Side-chain swaps in a minibinder against the SurA PpiC domain

An arginine stands out on one strand of the target, the PpiC domain of the chaperone SurA from Pseudomonas savastanoi pv. phaseolicola. In a site rich in prolines, it offers a binder a charged tip, a hydrocarbon stem and a backbone available for hydrogen bonding. The binder considered here has 85 residues. All structures are computed, and every statement about binding is a prediction drawn from them, not a measurement.

Target sequence: SEEFHLANILIATPDSASSDAIQAAAVKAKGIYDQLKKGADFTRLAATTSSSENALEGGDMGWRKAAQLPPPFGDMLSAMPVGDVTPPARTPGGFIILKLLE

Starting binder: SRQRRRRALKEAAAAIRVFLKGEEDGRAVRQYALIIDSQIKPIRDPELRKFRAELAKVRTADELIAFGKRLADYLQRAEEAEARQ

Co-folded model of the target and the binder:
């Protein structure tokens, strides 16, 4: 099966977050995505903005099989250039941006 | 949980406006549409099947923003109706 080397940025939203807090998180995630599309350093943004446990390692998630990822990420990653990022996606834990490293 | 999935979908739908305001790149629009569709698909709700059919016809950022508002409004009303039971 297809495998991807990925990094992530998570803008966390707790289950108790208000609608206003969710909107603020979306705005923050959008701002990060825009910077990345303009060439900002993903590793540096992950270290300074991400809520994930791997933030200080630049968001590196190691290798993941397409089947291990929630849809539609496998299809999206297969179709996008190495080095590019997904748009922010809402998950129960927050807003996620993924970078395709390999 | 199903309830957590519905809440996340509502929030994703409401965020479309934030993500796509002023967006002219068709690839970004298609990617967001795929994300939203994948989040609708596992939820058993006949009304959401109609939303999926509508989403399949979306082509522009403005259309997706309008779609997102309708979906978020539906999910908010459904959540409020459930809370009153």
């Amino acid at each position: 099966s297809e495998e991807f080397h990925l990094a992530n940025i998570l803008i966390a939203t707790p289950d108790s977050a208000s609608s206003d807090a969710i909107q603020a998180a979306a705005v923050k995630a959008k701002g990060i995505y825009d910077q990345l599309k303009k060439g900002a350093d993903f590793t540096r943004l992950a270290a300074t903005t991400s809520s994930s446990e791997n933030a200080l390692e630049g968001g590196d998630m190691g290798w993941r099989k397409a089947a291990q990822l929630p849809p539609p990420f496998g299809d999206m990653l297969s179709a996008m250039p190495v080095g590019d990022v997904t748009p922010p996606a809402r998950t129960p834990g927050g807003f996620i941006i993924l970078k395709l490293l390999e | 949980s199903r309830q957590r999935r519905r809440r996340a979908l509502k929030e994703a739908a409401a965020a479309i406006r934030v993500f796509l305001k002023g967006e002219e790149d068709g690839r970004a629009v298609r990617q967001y549409a795929l994300i939203i569709d994948s989040q609708i698909k596992p939820i058993r709700d006949p009304e959401l099947r109609k939303f999926r059919a509508e989403l399949a016809k979306v082509r522009t950022a403005d259309e997706l923003i309008a779609f997102g508002k309708r979906l978020a409004d539906y999910l908010q009303r459904a959540e409020e109706a459930e809370a009153r039971q």

That arginine is Arg90. Helix 1 of the binder lies against it, against target Phe95 and along the target helix bearing Ile22, Ala26, Val27 and Lys30. Helix 2 covers target Pro71, Pro72, Met76 and the stretch from Pro87 to Arg90. Each round makes one swap in the parent, the best binder so far.

Round 1. Phe19 to Arg, on helix 1, is flagged for a possible large loss of affinity. The parent's ring rests among target Ala26, Lys30, Pro88 and Phe95, bridging a helix and a strand. With arginine, the binder cannot be placed reliably on the target. A charged group is probably a poor substitute for an aromatic ring in this largely nonpolar recess.

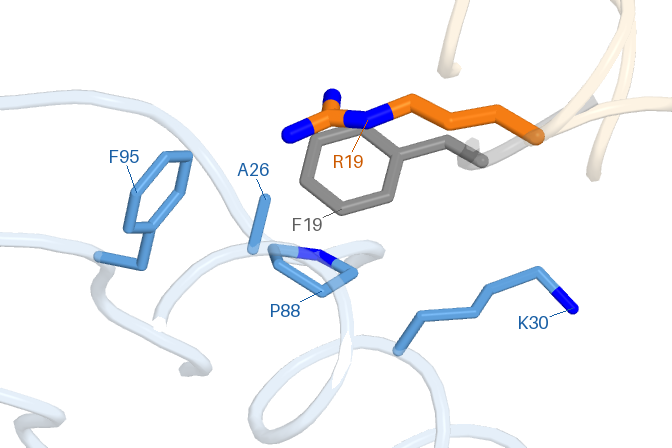
Binder Phe19 to Arg, with the old side chain in gray, the new one in orange and target Ala26, Lys30, Pro88 and Phe95 in blue. In every panel, a dashed line is a polar contact in that particular model; the description keeps to bonds found in a majority of the models.

Round 2. When Arg4 to His is introduced, the modeled complex is about as tight as before. Arg4, near the start of helix 1, forms a salt bridge with target Asp15, whereas histidine finds no lasting partner. The bridge seems to contribute little, as is common for ion pairs exposed to water. The parent keeps Arg4.

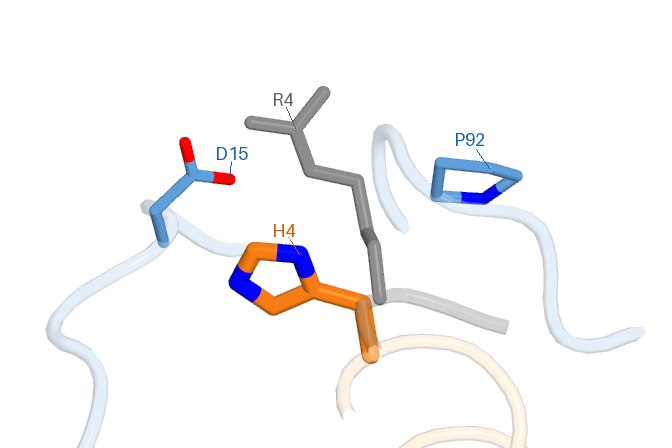
Binder Arg4 to His, with target Asp15 and Pro92.

Round 3. Glu11 to Trp, compared with the parent, is predicted to reduce affinity. This helix 1 glutamate lies against target Ile22 and Arg90 and pairs with the arginine's charge. Tryptophan keeps Ile22 and reaches target Ser19 but leaves Arg90, and the backbone hydrogen bond between binder Phe19 and target Lys30 also disappears. The larger surface apparently cannot make up for these losses.

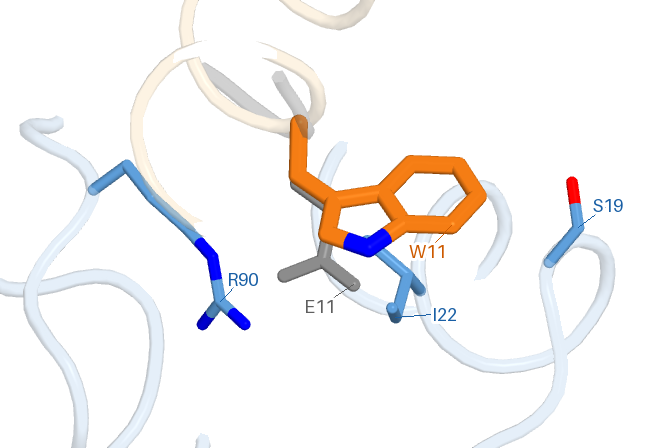
Binder Glu11 to Trp, with target Ser19, Ile22 and Arg90.

Round 4. Arg7 to Trp is flagged for a possible loss of affinity. Arg7, on helix 1, only grazes target Asp15, while tryptophan settles against target Ile22. One turn along the helix, binder Glu11 trades its salt bridge with target Arg90 for a hydrogen bond to target Ser19. The likely cost is therefore indirect: a new contact disturbs a neighbor's more useful one.

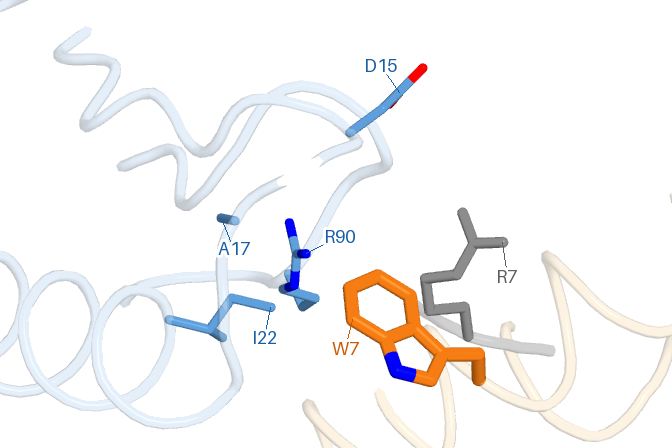
Binder Arg7 to Trp, with target Asp15, Ala17, Ile22 and Arg90.

Round 5. With Ala28 to Val, the complex is predicted to be tighter. Alanine at this helix 2 position makes no consistent contact, and valine just brushes target Tyr33. Its two added methyl groups may fill a little space at the edge of the interface, although so light a touch hardly explains the gain. Val28 is carried forward in the new parent.

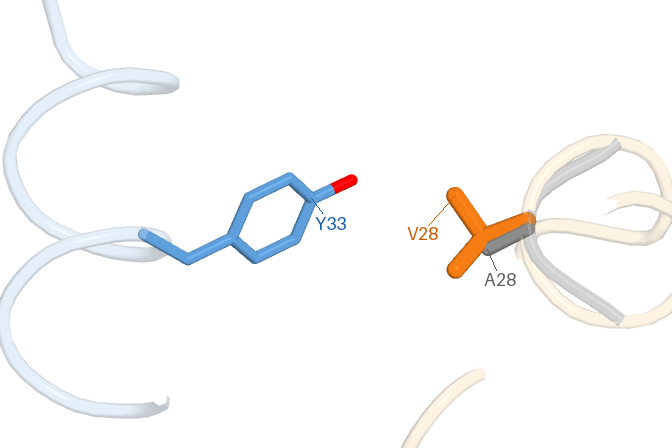
Binder Ala28 to Val, with target Tyr33.

Round 6. Ser38 to Trp is expected to lower affinity relative to the parent. The serine, on helix 2, sits against target Pro71 and Pro72 and hydrogen bonds to the Pro71 backbone. Tryptophan extends to target Pro70 but gives up that bond. Binder Leu34 and Ile35 both lose contact with Pro72, although binder Tyr32 gains a hydrogen bond to the backbone of target Pro88. The bulky ring may hold its neighbors away from the prolines.

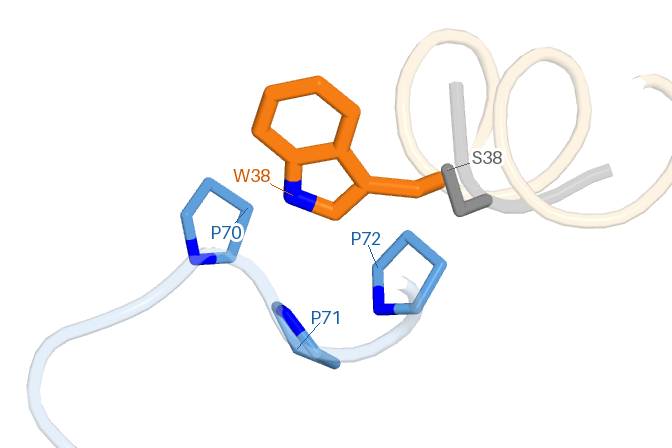
Binder Ser38 to Trp, with target Pro70, Pro71 and Pro72.

Round 7. Ile35 to Val is flagged for a possible steep drop in affinity. From helix 2, isoleucine spans target Pro72, Met76 and Ala89. Valine, one carbon smaller, holds the last two but no longer reaches Pro72, and binder Glu11 stops packing against target Arg90. Such sensitivity to a conservative swap suggests a closely fitted space that must be filled.

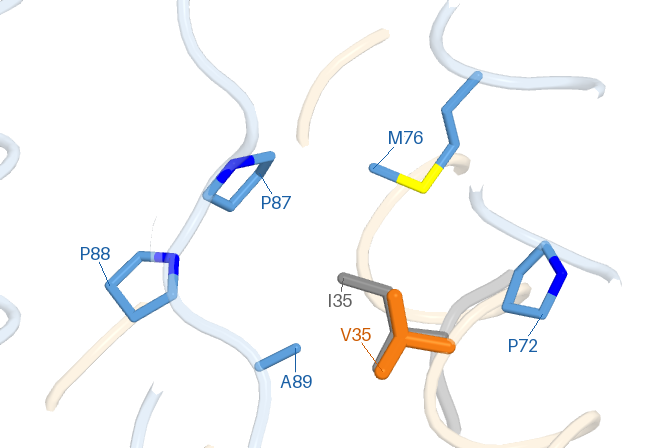
Binder Ile35 to Val, with target Pro72, Met76, Pro87, Pro88 and Ala89.

Round 8. When Glu11 to Arg is introduced, the computed complex is far weaker. Glutamate's salt bridge with target Arg90 is no longer possible, and no dependable binding arrangement emerges. Repulsion between the two arginines is the likely cause. Together with round 3, this suggests that removing the negative charge is costly and reversing it costlier still.

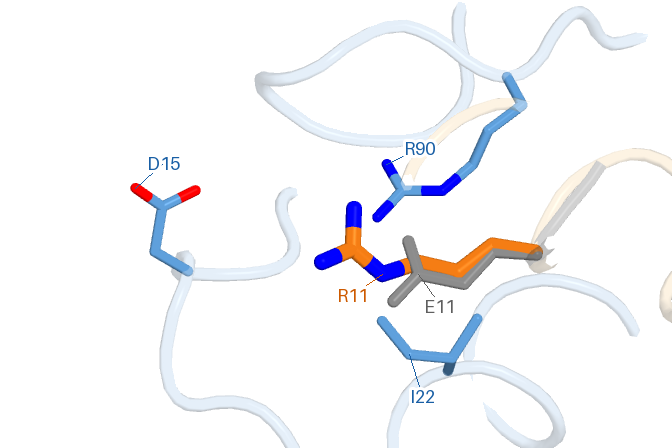
Binder Glu11 to Arg, laid onto the parent's pose, with target Asp15, Ile22 and Arg90.

Round 9. Gln31 to Ile, set against the parent, is predicted to weaken binding. Both side chains reach from helix 2 to target Met76 and Pro87, so the visible differences lie elsewhere. Binder Ile35 loses target Ala89 and binder Ser38 loses target Pro72, while Tyr32 again gains its bond to the target's Pro88 backbone. Isoleucine branches close to the main chain and may seat the helix less well than flexible glutamine does.

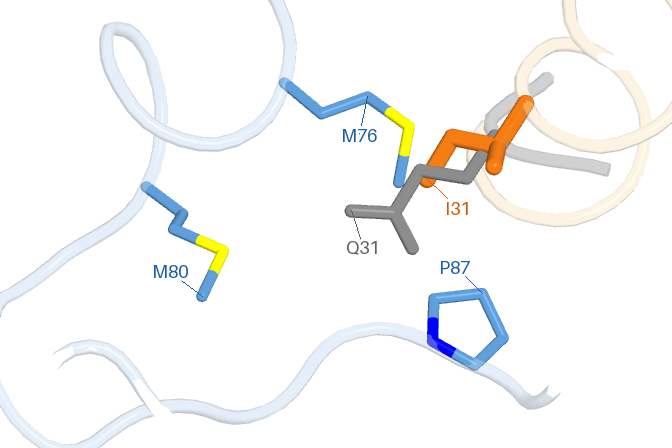
Binder Gln31 to Ile, with target Met76, Met80 and Pro87.

Round 10. Ile35 to Phe is flagged for a possible large loss of affinity. The ring keeps target Pro72 and Ala89 and reaches Arg90, but abandons Met76. Binder Tyr32 once more bonds to the backbone of target Pro88, without rescuing the design. Valine and phenylalanine each miss one of isoleucine's three partners, so shape seems to matter here beyond hydrophobicity alone.

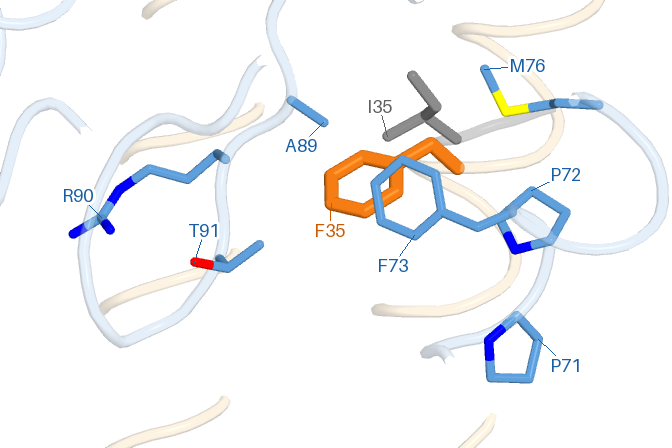
Binder Ile35 to Phe, with target residues including Pro72, Met76, Ala89 and Arg90.

Round 11. With Leu34 to Pro, the complex is predicted to be much weaker. Leucine leans on target Pro72, but the proline variant has no trustworthy placement from which to read contacts. Proline lacks the amide hydrogen that a helix uses for its backbone bonds, so it probably distorts helix 2 immediately beside binder Ile35.

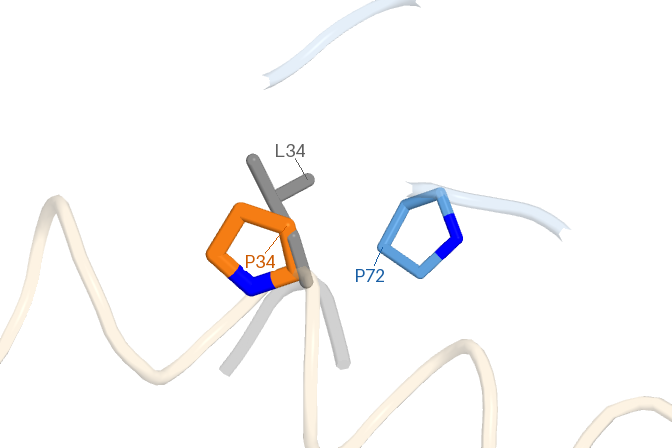
Binder Leu34 to Pro, laid onto the parent's pose, with target Pro72.

Round 12. Ala8 to Leu, compared with the parent, is predicted to enhance affinity greatly. Alanine on this turn of helix 1 scarcely reaches target Arg90. Leucine lies against both Arg90 and Pro92 in the adjoining target loop, with no contacts lost elsewhere. The gain plausibly comes from covering the arginine's hydrocarbon stem and the proline ring with a nonpolar side chain. Leu8 joins Val28 in the parent.

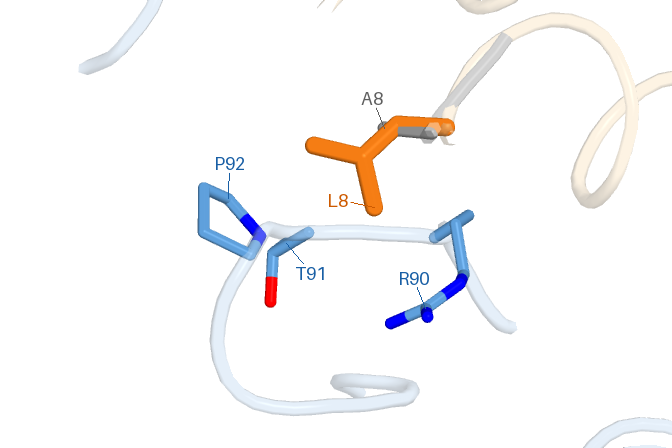
Binder Ala8 to Leu, with target Arg90, Thr91 and Pro92.

Round 13. Ala33 to Lys, on helix 2, is flagged for a possible severe loss of affinity. Neither residue holds a contact with the target, yet the binder shifts. Its Leu8 leaves target Arg90 and Pro92, and its Arg4 loses the bridge to Asp15. Instead, binder Arg7 meets target Asp15, binder Lys10 meets target Ser19, and binder Glu23 pairs with target Lys30. Lysine may upset the packing between the binder's own helices, though the contacts do not reveal why it moves.

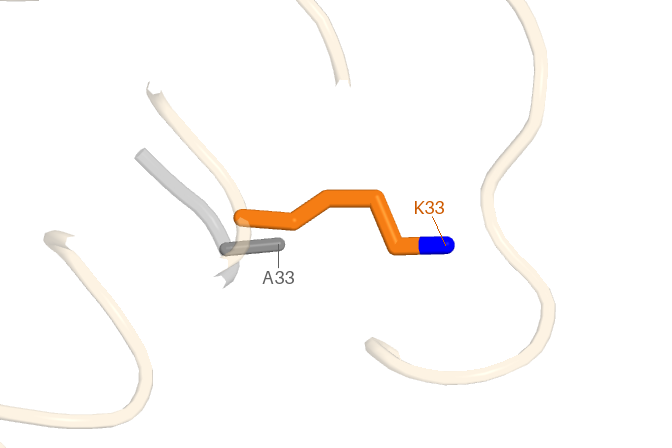
Binder Ala33 to Lys, with no target residue near enough to be drawn.

Round 14. When Phe19 to Asp is introduced, the modeled complex is far weaker. Aspartate retains the packing and backbone hydrogen bond with target Lys30 but loses Ala26, Pro88 and Phe95. Along helix 1, Glu11 and Ala12 cease to pack against target Arg90, and Ala15 leaves target Phe95. Since both charges fare badly at position 19, the recess most likely needs nonpolar bulk, despite the nearby lysine.

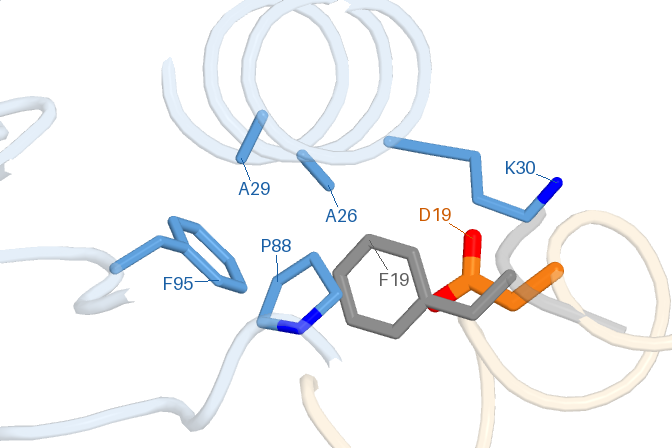
Binder Phe19 to Asp, with target Ala26, Ala29, Lys30, Pro88 and Phe95.

Round 15. Arg4 to Glu is expected to roughly preserve the parent's affinity. The salt bridge with target Asp15 disappears, and glutamate only skims target Pro92. As with histidine, the pairing appears dispensable. Charge reversal thus distinguishes two salt bridges that look alike in a structure, being tolerated here but not at binder position 11. Arg4 stays.

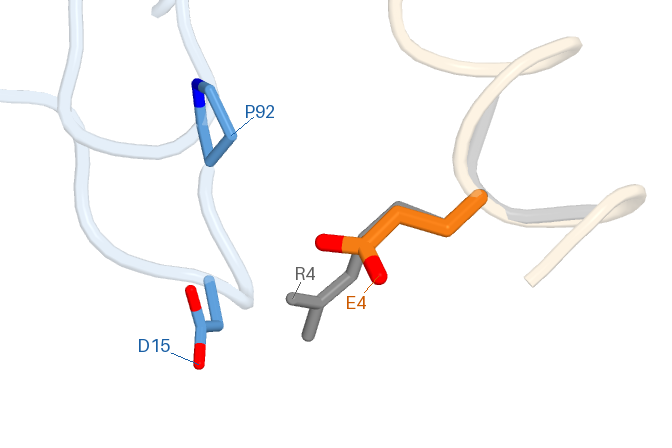
Binder Arg4 to Glu, with target Asp15 and Pro92.

Round 16. Ala15 to Arg is flagged as possibly neutral for affinity. The alanine, on helix 1, touches target Phe95. Arginine instead lies along target Ile22 and Ala26, hydrogen bonding to Gln23 and to both the side chain and backbone of Ser19. Meanwhile binder Glu11 loses its packing against target Arg90. Gains and losses presumably cancel, and the parent keeps Ala15.

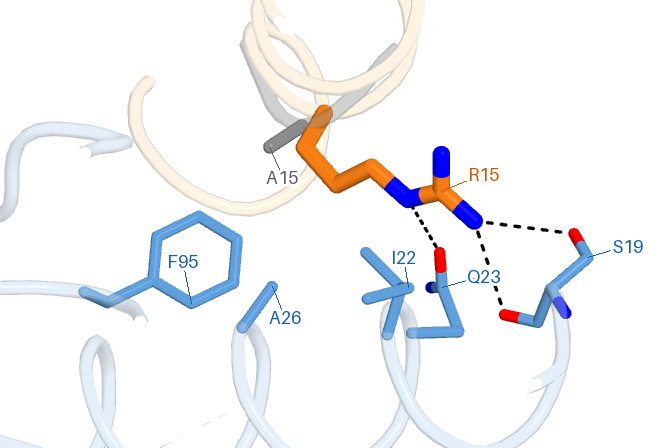
Binder Ala15 to Arg, with target Ser19, Ile22, Gln23, Ala26 and Phe95.

Round 17. With Leu34 to Asn, the complex is predicted to be about as tight as the parent's. Asparagine rests on target Pro72 as leucine does, so this contact does not seem to require a hydrophobic side chain. That supports reading the proline result in round 11 as a backbone effect. Leu34 is retained.

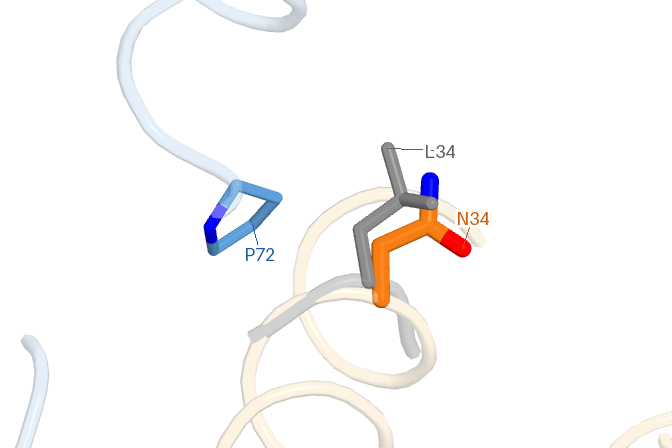
Binder Leu34 to Asn, with target Pro72.

The best design in the series combines Ala28 to Val with Ala8 to Leu and is predicted to bind far more tightly than the starting binder.

Final binder: SRQRRRRLLKEAAAAIRVFLKGEEDGRVVRQYALIIDSQIKPIRDPELRKFRAELAKVRTADELIAFGKRLADYLQRAEEAEARQ

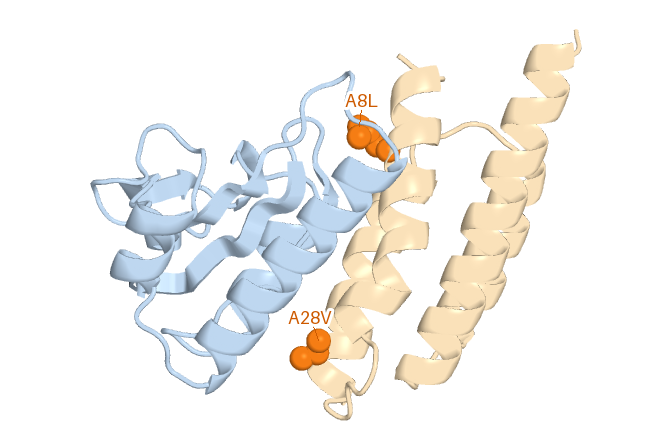
The whole final complex, with the target in pale blue, the binder in pale orange and the side chains that differ from the start as orange spheres.

The predictions favor a binder that engages target Arg90 in several ways: a negative charge from Glu11, nonpolar cover from Leu8, which also reaches target Pro92, and further contacts from Ala12 and Gln39, which are not varied here. Two hydrophobic residues appear to anchor the rest. Binder Phe19 supplies a ring for the recess at target Ala26, Pro88 and Phe95, and Ile35 has the shape to span target Pro72, Met76 and Ala89. Elsewhere on helix 2, the preferred choices among those tried are valine at 28, glutamine at 31 and small residues at 33 and 38.

The predictions disfavor charge at binder position 19, loss or reversal of the charge at 11, a smaller or larger residue at 35, tryptophan at 7 or 38, lysine at 33 and proline at 34. There is latitude at position 4, and room for arginine at 15 or asparagine at 34. Added bulk is favored where it reaches unused target surface while leaving the neighboring contacts in place.